# Mutations at the interface between an antibody Fv and a flagellar repressor

## The target and its site

The target is Repressor of flagellae from *Vibrio scophthalmi*; the sequence used here may be one domain of it. The binder is an antibody Fv, a VH paired with a VL. Both the structures and the binding calls below are computed by prediction; none is a measurement. Numbering runs sequentially along each chain shown.

Target sequence: MNLGENIKLKRELLGISRAELIDRSGVSTAQMSRIERGEQKNPNLETLVAIATALNTSIDEIVFGEESASSSYLGKVIESLPDGKKAFIKELVKLTVMSSSSEELDRNLKQ

Starting binder: VH: QVQLVQSGSEVKKPGASVTVSCKASGYTFTSASMHWVRQAPGQGLEWIGWIAAKNGNTNYGQKFEDRVSMTRETSISTAYMELRSLRSDDTAVYYCLTRLWDGNELSEYWGQGTLVTVSS VL: DIQMTQSPSTLSASVGDRVTITCRASQTIYTHLAWYQQKPGKAPNILIYKASTLQNGVPARFSGGGSGTEFTLTISGLQPDDFATYYCQQDESLPYTFGQGTKVEIK

The site combines helical residues (Leu14, Ala19, Glu20, Ile22, Asp23, Arg24, Thr29, Glu46) with loop residues (Gly15, Ile16, Ser17, Gly26, Val27, Ser28, Asn56). It offers acidic and basic groups, small nonpolar patches and exposed backbone.

In the starting model, VH covers Asp23 and its surroundings. Ser33 and His35 hydrogen-bond to Asp23, Trp50 packs on Ile22, Asp23 and Gly26, and Asn55 and Asn57 hydrogen-bond to the backbone of Gly26. Asn59 hydrogen-bonds to Thr29, and Trp101 packs on Glu20 and Arg24. VL covers the Ile16 to Glu20 stretch: His32 packs on Ile16 and Ser17, while Leu94 and Tyr96 pack on Ala19. The backbone of Asp91 hydrogen-bonds to Ser17. Two like-charge pairs also lie close together, VL Lys50 with target Arg24 and VL Asp91 with target Glu20.

Each trial mutates the best design so far, called the template.

## CDR-H1 at Asp23, and the CDR loops around it

Trial 1 is S33N in VH. Carrying S33N, the binder is predicted to attach to the target less firmly, so the template stays. Ser33 hydrogen-bonds to both the side chain and the backbone of target Asp23. Asn33 keeps these bonds and also packs on Asp23, but VH Trp50 loses its own packing there. The larger amide side chain probably crowds the tryptophan.

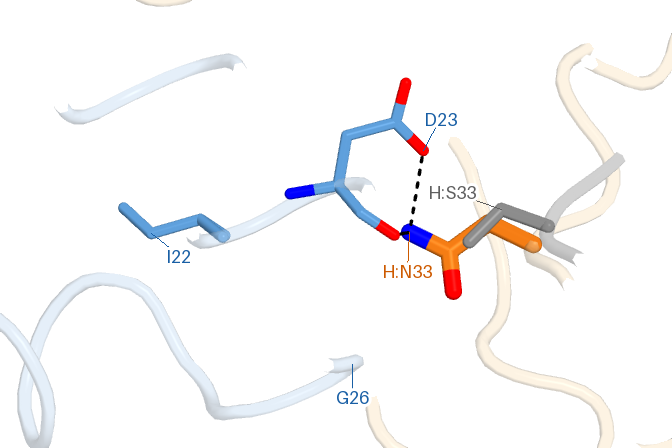
Close-up of S33N in VH, with the old side chain in gray, the new one in orange and target residues Ile22, Asp23 and Gly26 in blue. Here and below, any dashes link polar atoms that lie close in one sampled model; the description keeps to bonds found in a majority of the models.

Trial 2 is S52G/L54T/L94K in VL. Of the two, the template and the S52G/L54T/L94K variant, the better predicted binder is the template, by a wide margin, and it is kept. Ser52 and Leu54 have no steady contact with the target, whereas Leu94 packs on target Ala19. The variant yields no dependable model of the complex, so its contacts cannot be read. Lys94 would put a charge where a nonpolar side chain meets alanine, a possible reason, though the mutations are not separated.

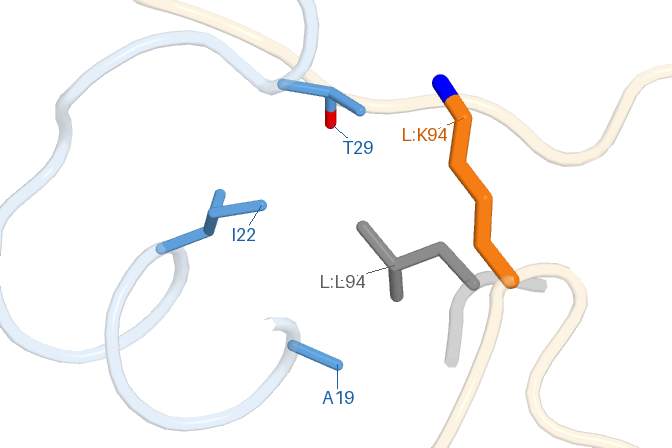
Close-up of L94K in VL, the variant laid onto the earlier design's pose, with target residues Ala19, Ile22 and Thr29.

Trial 3 is H35M in VH. Predicted binding after H35M is worse than that of the template, which remains in place. His35 hydrogen-bonds to target Asp23; Met35 only grazes it. VH Trp50 gains a hydrogen bond to Asp23, apparently not enough to compensate. Methionine's nonpolar side chain likely makes a poor partner for an acid.

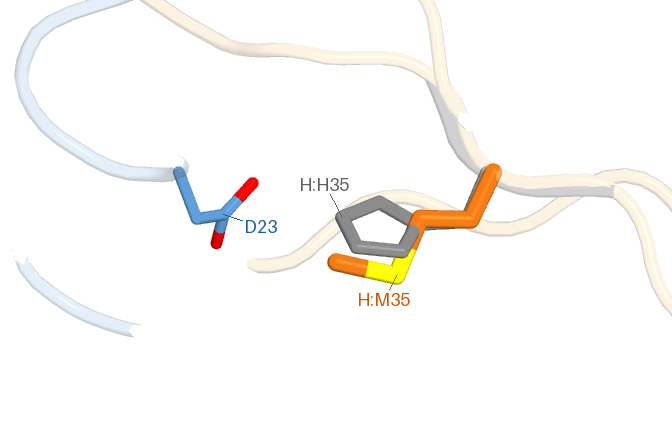
Close-up of H35M in VH, with target residue Asp23.

Trial 4 combines K54R/N104H in VH with S93P in VL. Carrying K54R/N104H/S93P, the binder is predicted to attach to the target much less firmly, and the template is unchanged. Lys54 has no steady target contact, Asn104 lightly meets target Leu14 and Arg24, and Ser93 lightly meets Ala19. No trustworthy arrangement emerges for the variant. Proline stiffens the backbone and may disturb CDR-L3, but nothing here isolates it.

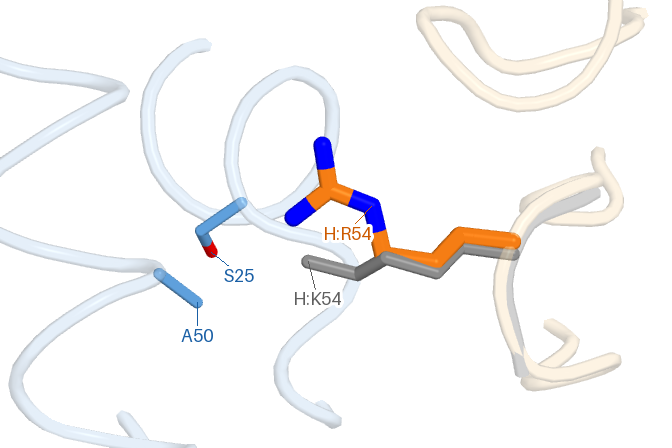
Close-up of K54R in VH, the variant laid onto the earlier design's pose, with target residues Ser25 and Ala50.

Trial 5 is S93Y in VL. Of the two, the template and the S93Y variant, the better predicted binder is the template, which is retained. Both Ser93 and Tyr93 make only slight contact with target Ala19. Elsewhere, VH Trp50 no longer packs on Gly26, and VL Lys50 is no longer close to Arg24. The bulky ring seems to shift its surroundings without earning a firm contact of its own.

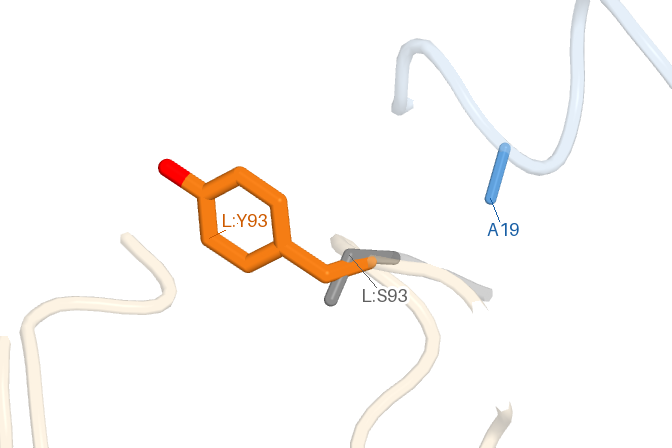
Close-up of S93Y in VL, with target residue Ala19.

Trial 6 is S33K in VH. Predicted binding after S33K is far worse than that of the template, which carries on. Ser33 again starts with its hydrogen bonds to target Asp23, and the variant has no reliable predicted pose. Lysine's positive charge should suit an acid, so charge does not explain the loss; the length of the side chain may, given the little space serine occupies.

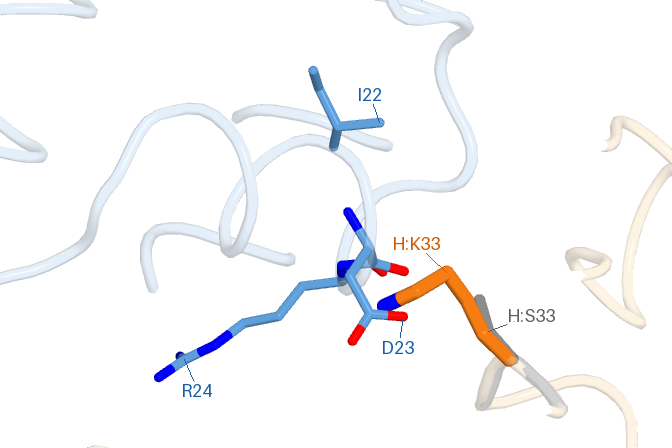
Close-up of S33K in VH, the variant laid onto the earlier design's pose, with target residues Ile22, Asp23 and Arg24.

Trial 7 combines S33D/G103R in VH with L54I in VL. Carrying S33D/G103R/L54I, the binder is predicted to attach to the target far less firmly, so the template holds. Ser33 bonds to target Asp23, Gly103 lightly meets Arg24, and VL Leu54 has no steady contact. The variant's placement is too uncertain to interpret. Asp33 would set one acid against another, a plausible cause, but the trial cannot single it out.

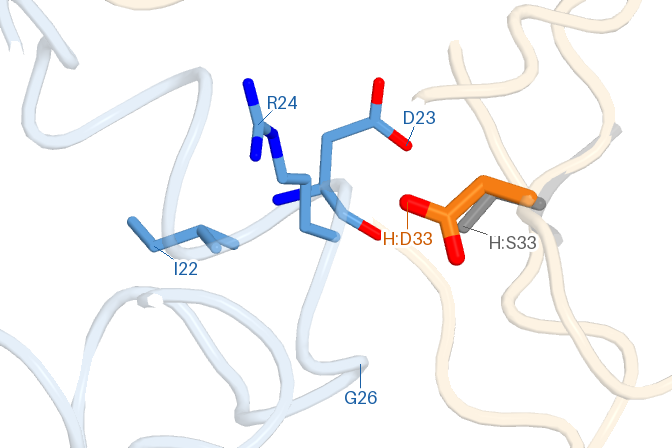
Close-up of S33D in VH, the variant laid onto the earlier design's pose, with target residues Ile22, Asp23, Arg24 and Gly26.

## CDR-L1 at Glu12, and CDR-H2 at Gly26

Trial 8 is Y30K in VL. Of the two, the template and the Y30K variant, the better predicted binder is the variant, which becomes the new template. Tyr30 has no steady target contact. Lys30 forms a salt bridge with target Glu12, although it also lies near the like-charged Arg11, and VH Trp50 gains a hydrogen bond to Asp23. The new pairing of opposite charges probably helps.

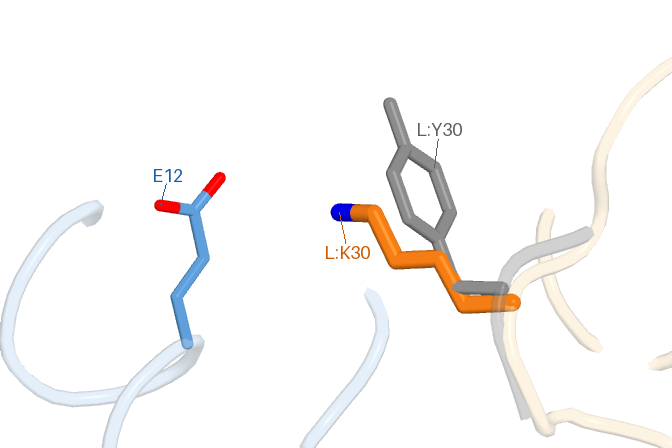
Close-up of Y30K in VL, with target residue Glu12.

Trial 9 combines A52K/N55D in VH with K50S in VL. Predicted binding after A52K/N55D/K50S is far worse than that of the template, which is kept. In this template, Ala52 packs on target Gly26, Asn55 hydrogen-bonds to the backbone of Gly26, and VL Lys50 forms a salt bridge with Glu20. No clear pose is found for the variant. Serine cannot replace lysine's charge beside Glu20, one possible factor among mutations that remain unseparated.

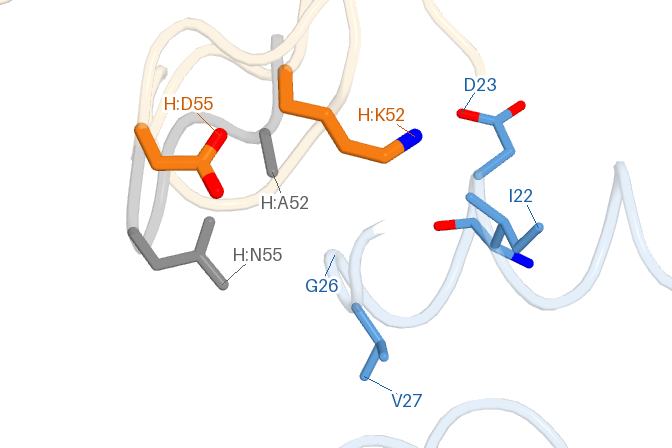
Close-up of A52K and N55D in VH, with target residues Ile22, Asp23, Gly26 and Val27.

## CDR-L3 at Ala19 and Glu20, with CDR-H3

Trial 10 combines G103D in VH with D91S/Y96F in VL. Carrying G103D/D91S/Y96F, the binder is predicted to attach to the target more firmly, and it becomes the template. Asp103 hydrogen-bonds to target Asn56, where Gly103 only brushed Arg24. Position 91 keeps its backbone hydrogen bond to Ser17, and Ser91 adds packing and a hydrogen bond to Glu20. Phe96 packs on Ala19, which Tyr96 touched lightly.

In VH, Ser33 gains a hydrogen bond to Asp23, Arg99 a salt bridge to Asp23, and Asn104 a hydrogen bond to Arg24. Trp50 loses its hydrogen bond to Asp23, and both Trp50 and Ala52 lose packing on Gly26. Removing an acid near Glu20 may contribute, but the credit cannot be divided.

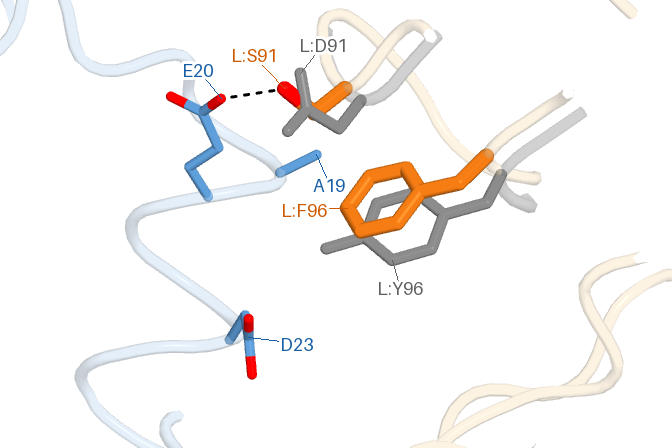
Close-up of D91S and Y96F in VL, with target residues Ala19, Glu20 and Asp23.

Trial 11 combines N57H in VH with L94A/F96E in VL. Of the two, the template and the N57H/L94A/F96E variant, the better predicted binder is the template, by a large margin, and it stays. Asn57 hydrogen-bonds to the backbone of target Gly26, while Leu94 and Phe96 pack on Ala19. The variant's pose is unresolved. Glu96 would put a charge against nonpolar Ala19, a likely handicap, though not an isolated one.

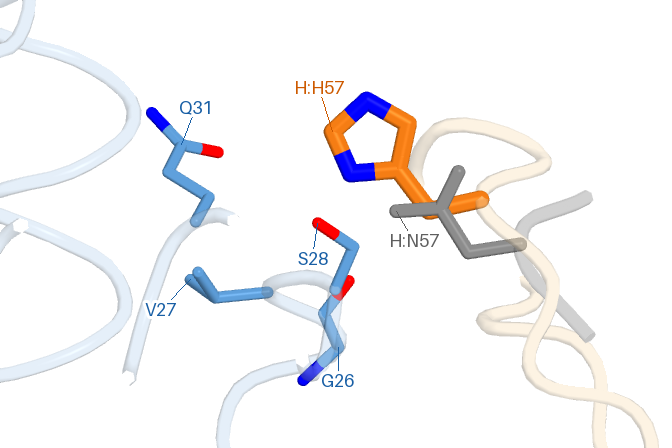
Close-up of N57H in VH, with target residues Gly26, Val27, Ser28 and Gln31.

Trial 12 is K50A/S93G/F96I in VL. Predicted binding after K50A/S93G/F96I is far worse than that of the template, which is retained. Lys50 now hydrogen-bonds to the backbone of target Leu14; Ala50 has no steady contact. Ile96 likewise loses the packing of Phe96 on Ala19, while position 93 still meets Ala19 only slightly. VH Ala52 regains packing on Gly26. Alanine has no polar group to replace lysine's, which may account for part of the loss.

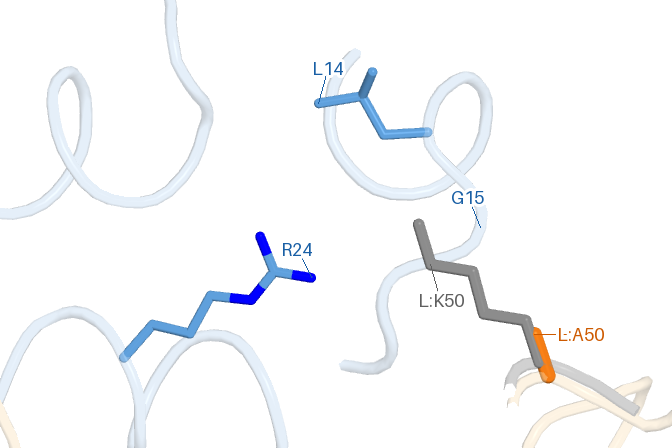
Close-up of K50A in VL, with target residues Leu14, Gly15 and Arg24.

Trial 13 combines E105L/S107R in VH with L94V in VL. Carrying E105L/S107R/L94V, the binder is predicted to attach to the target more firmly, and it is the template from here. VH positions 105 and 107 have no steady target contact before or after. Val94 touches target Ala19 more lightly than Leu94, which packs on it. The contacts therefore do not explain the gain.

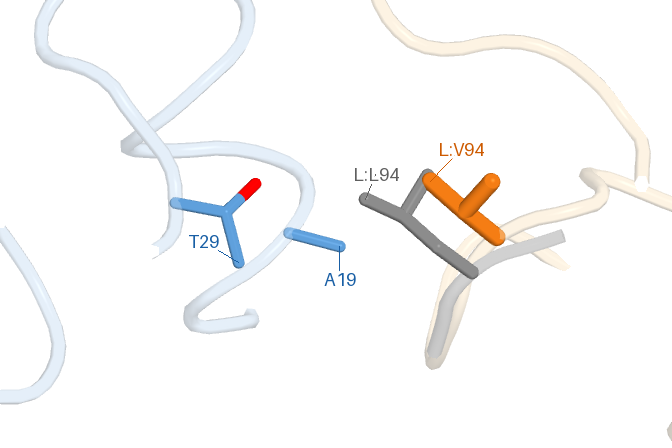
Close-up of L94V in VL, with target residues Ala19 and Thr29.

## Asp23 again, and the ends of CDR-H3

Trial 14 is S33D in VH, now alone. Of the two, the template and the S33D variant, the better predicted binder is the template, by a wide margin, and it is kept. Ser33 hydrogen-bonds to the side chain and backbone of target Asp23; with Asp33, the complex cannot be placed with confidence. Repulsion between two acids is the likely reason, and here no other mutation shares the blame.

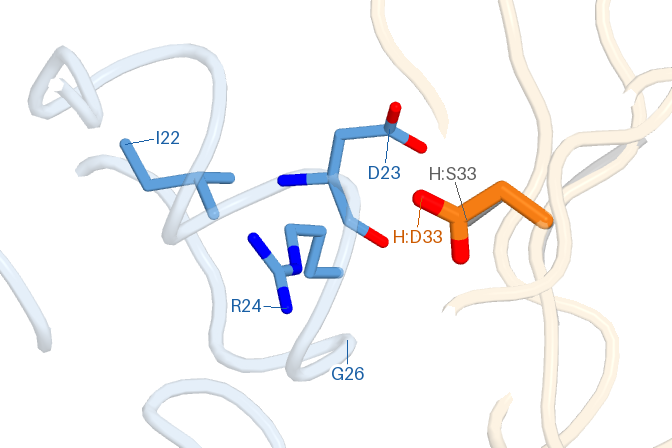
Close-up of S33D in VH, the variant laid onto the earlier design's pose, with target residues Ile22, Asp23, Arg24 and Gly26.

Trial 15 combines N104I in VH with K50I/F96L in VL. Predicted binding after N104I/K50I/F96L is far worse than that of the template, which remains. Asn104 lightly meets target Leu14, Arg24 and Asn56; Ile104 meets only Leu14. Ile50 loses the hydrogen bond to the backbone of Leu14, and Leu96 touches Ala19 less firmly than Phe96. VL His32 also loses its hydrogen bond to the backbone of Gly15. VH Ala52 gains packing on Gly26, and VL Lys30 regains its salt bridge with Glu12, close to Arg11. Replacing polar side chains with nonpolar ones probably costs more than these gains return.

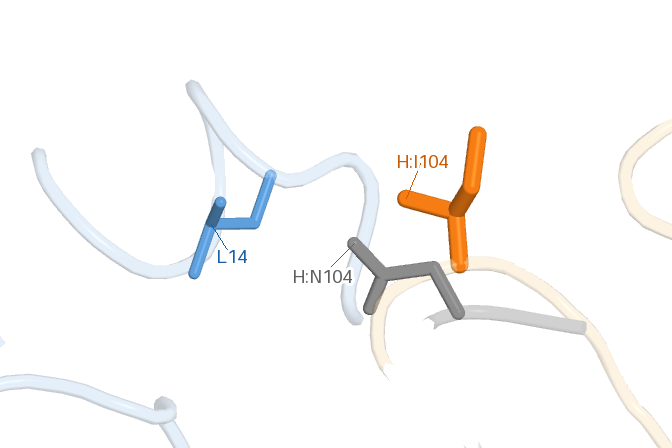
Close-up of N104I in VH, the old binder laid onto the new pose, with target residue Leu14.

Trial 16 is R99K in VH. Carrying R99K, the binder is predicted to attach to the target with about equal firmness, and the template is not replaced. Arg99 and Lys99 both touch target Asp23 only lightly. Their shared positive charge fits the lack of change.

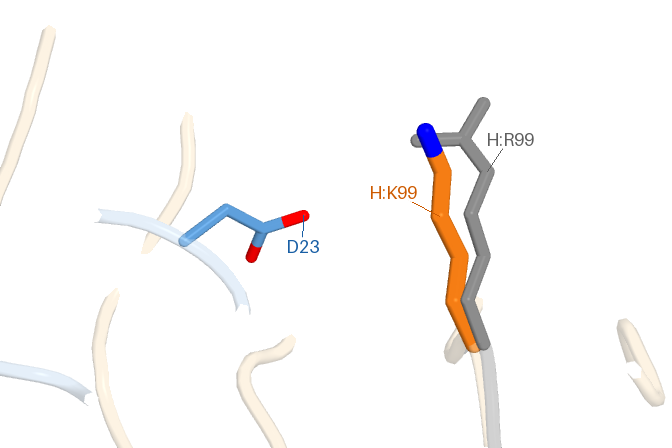
Close-up of R99K in VH, with target residue Asp23.

## The final design

The best design is the template set in trial 13. It carries G103D/E105L/S107R in VH and Y30K/D91S/L94V/Y96F in VL, and its predicted binding is far better than that of the starting binder.

Final binder: VH: QVQLVQSGSEVKKPGASVTVSCKASGYTFTSASMHWVRQAPGQGLEWIGWIAAKNGNTNYGQKFEDRVSMTRETSISTAYMELRSLRSDDTAVYYCLTRLWDDNLLREYWGQGTLVTVSS VL: DIQMTQSPSTLSASVGDRVTITCRASQTIKTHLAWYQQKPGKAPNILIYKASTLQNGVPARFSGGGSGTEFTLTISGLQPDDFATYYCQQSESVPFTFGQGTKVEIK

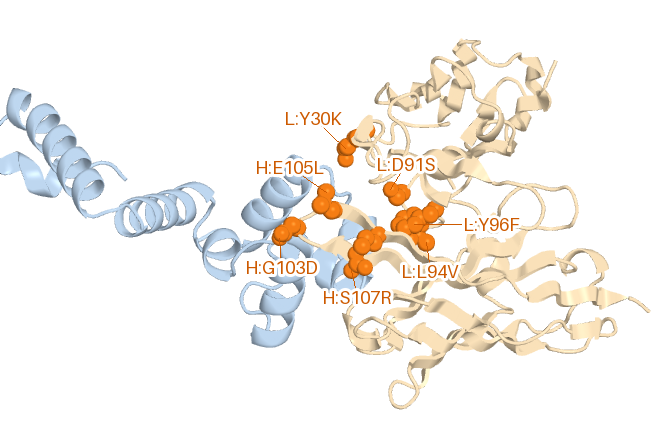
The whole final complex, with the target in pale blue, the binder in pale orange and the side chains that differ from the start as orange spheres.

## What this target wants from a binder

The predictions favor a VH that meets target Asp23 with a small, polar side chain at position 33 and histidine at 35. At 33, asparagine, lysine and aspartate are all predicted to weaken binding, with lysine and aspartate far the worse. Trp50, packed on Ile22 and Asp23, and Asn59, bonded to Thr29, are never mutated. Asn55 and Asn57 hold the backbone of Gly26, and their replacements appear only in losing combinations. At 99, arginine and lysine look interchangeable.

In VL, position 96 seems to want an aromatic side chain against Ala19: phenylalanine arrives in an improved combination, while glutamate, isoleucine and leucine appear in much weaker ones. Lysine at 50 seems worth keeping, since serine, alanine and isoleucine all feature in large losses, though never alone. Serine at 91 suits Glu20 in the final model, and lysine at 30 helps by itself, although its salt bridge with Glu12 is not a steady feature of that model. Position 94 tolerates valine; lysine and alanine there come only with losing sets.

The predictions advise against an acid facing Asp23, and against bulk at VL 93, where tyrosine alone weakens binding. They also caution against trading the polar contacts at VH 35 and, less certainly, VL 50 for nonpolar side chains.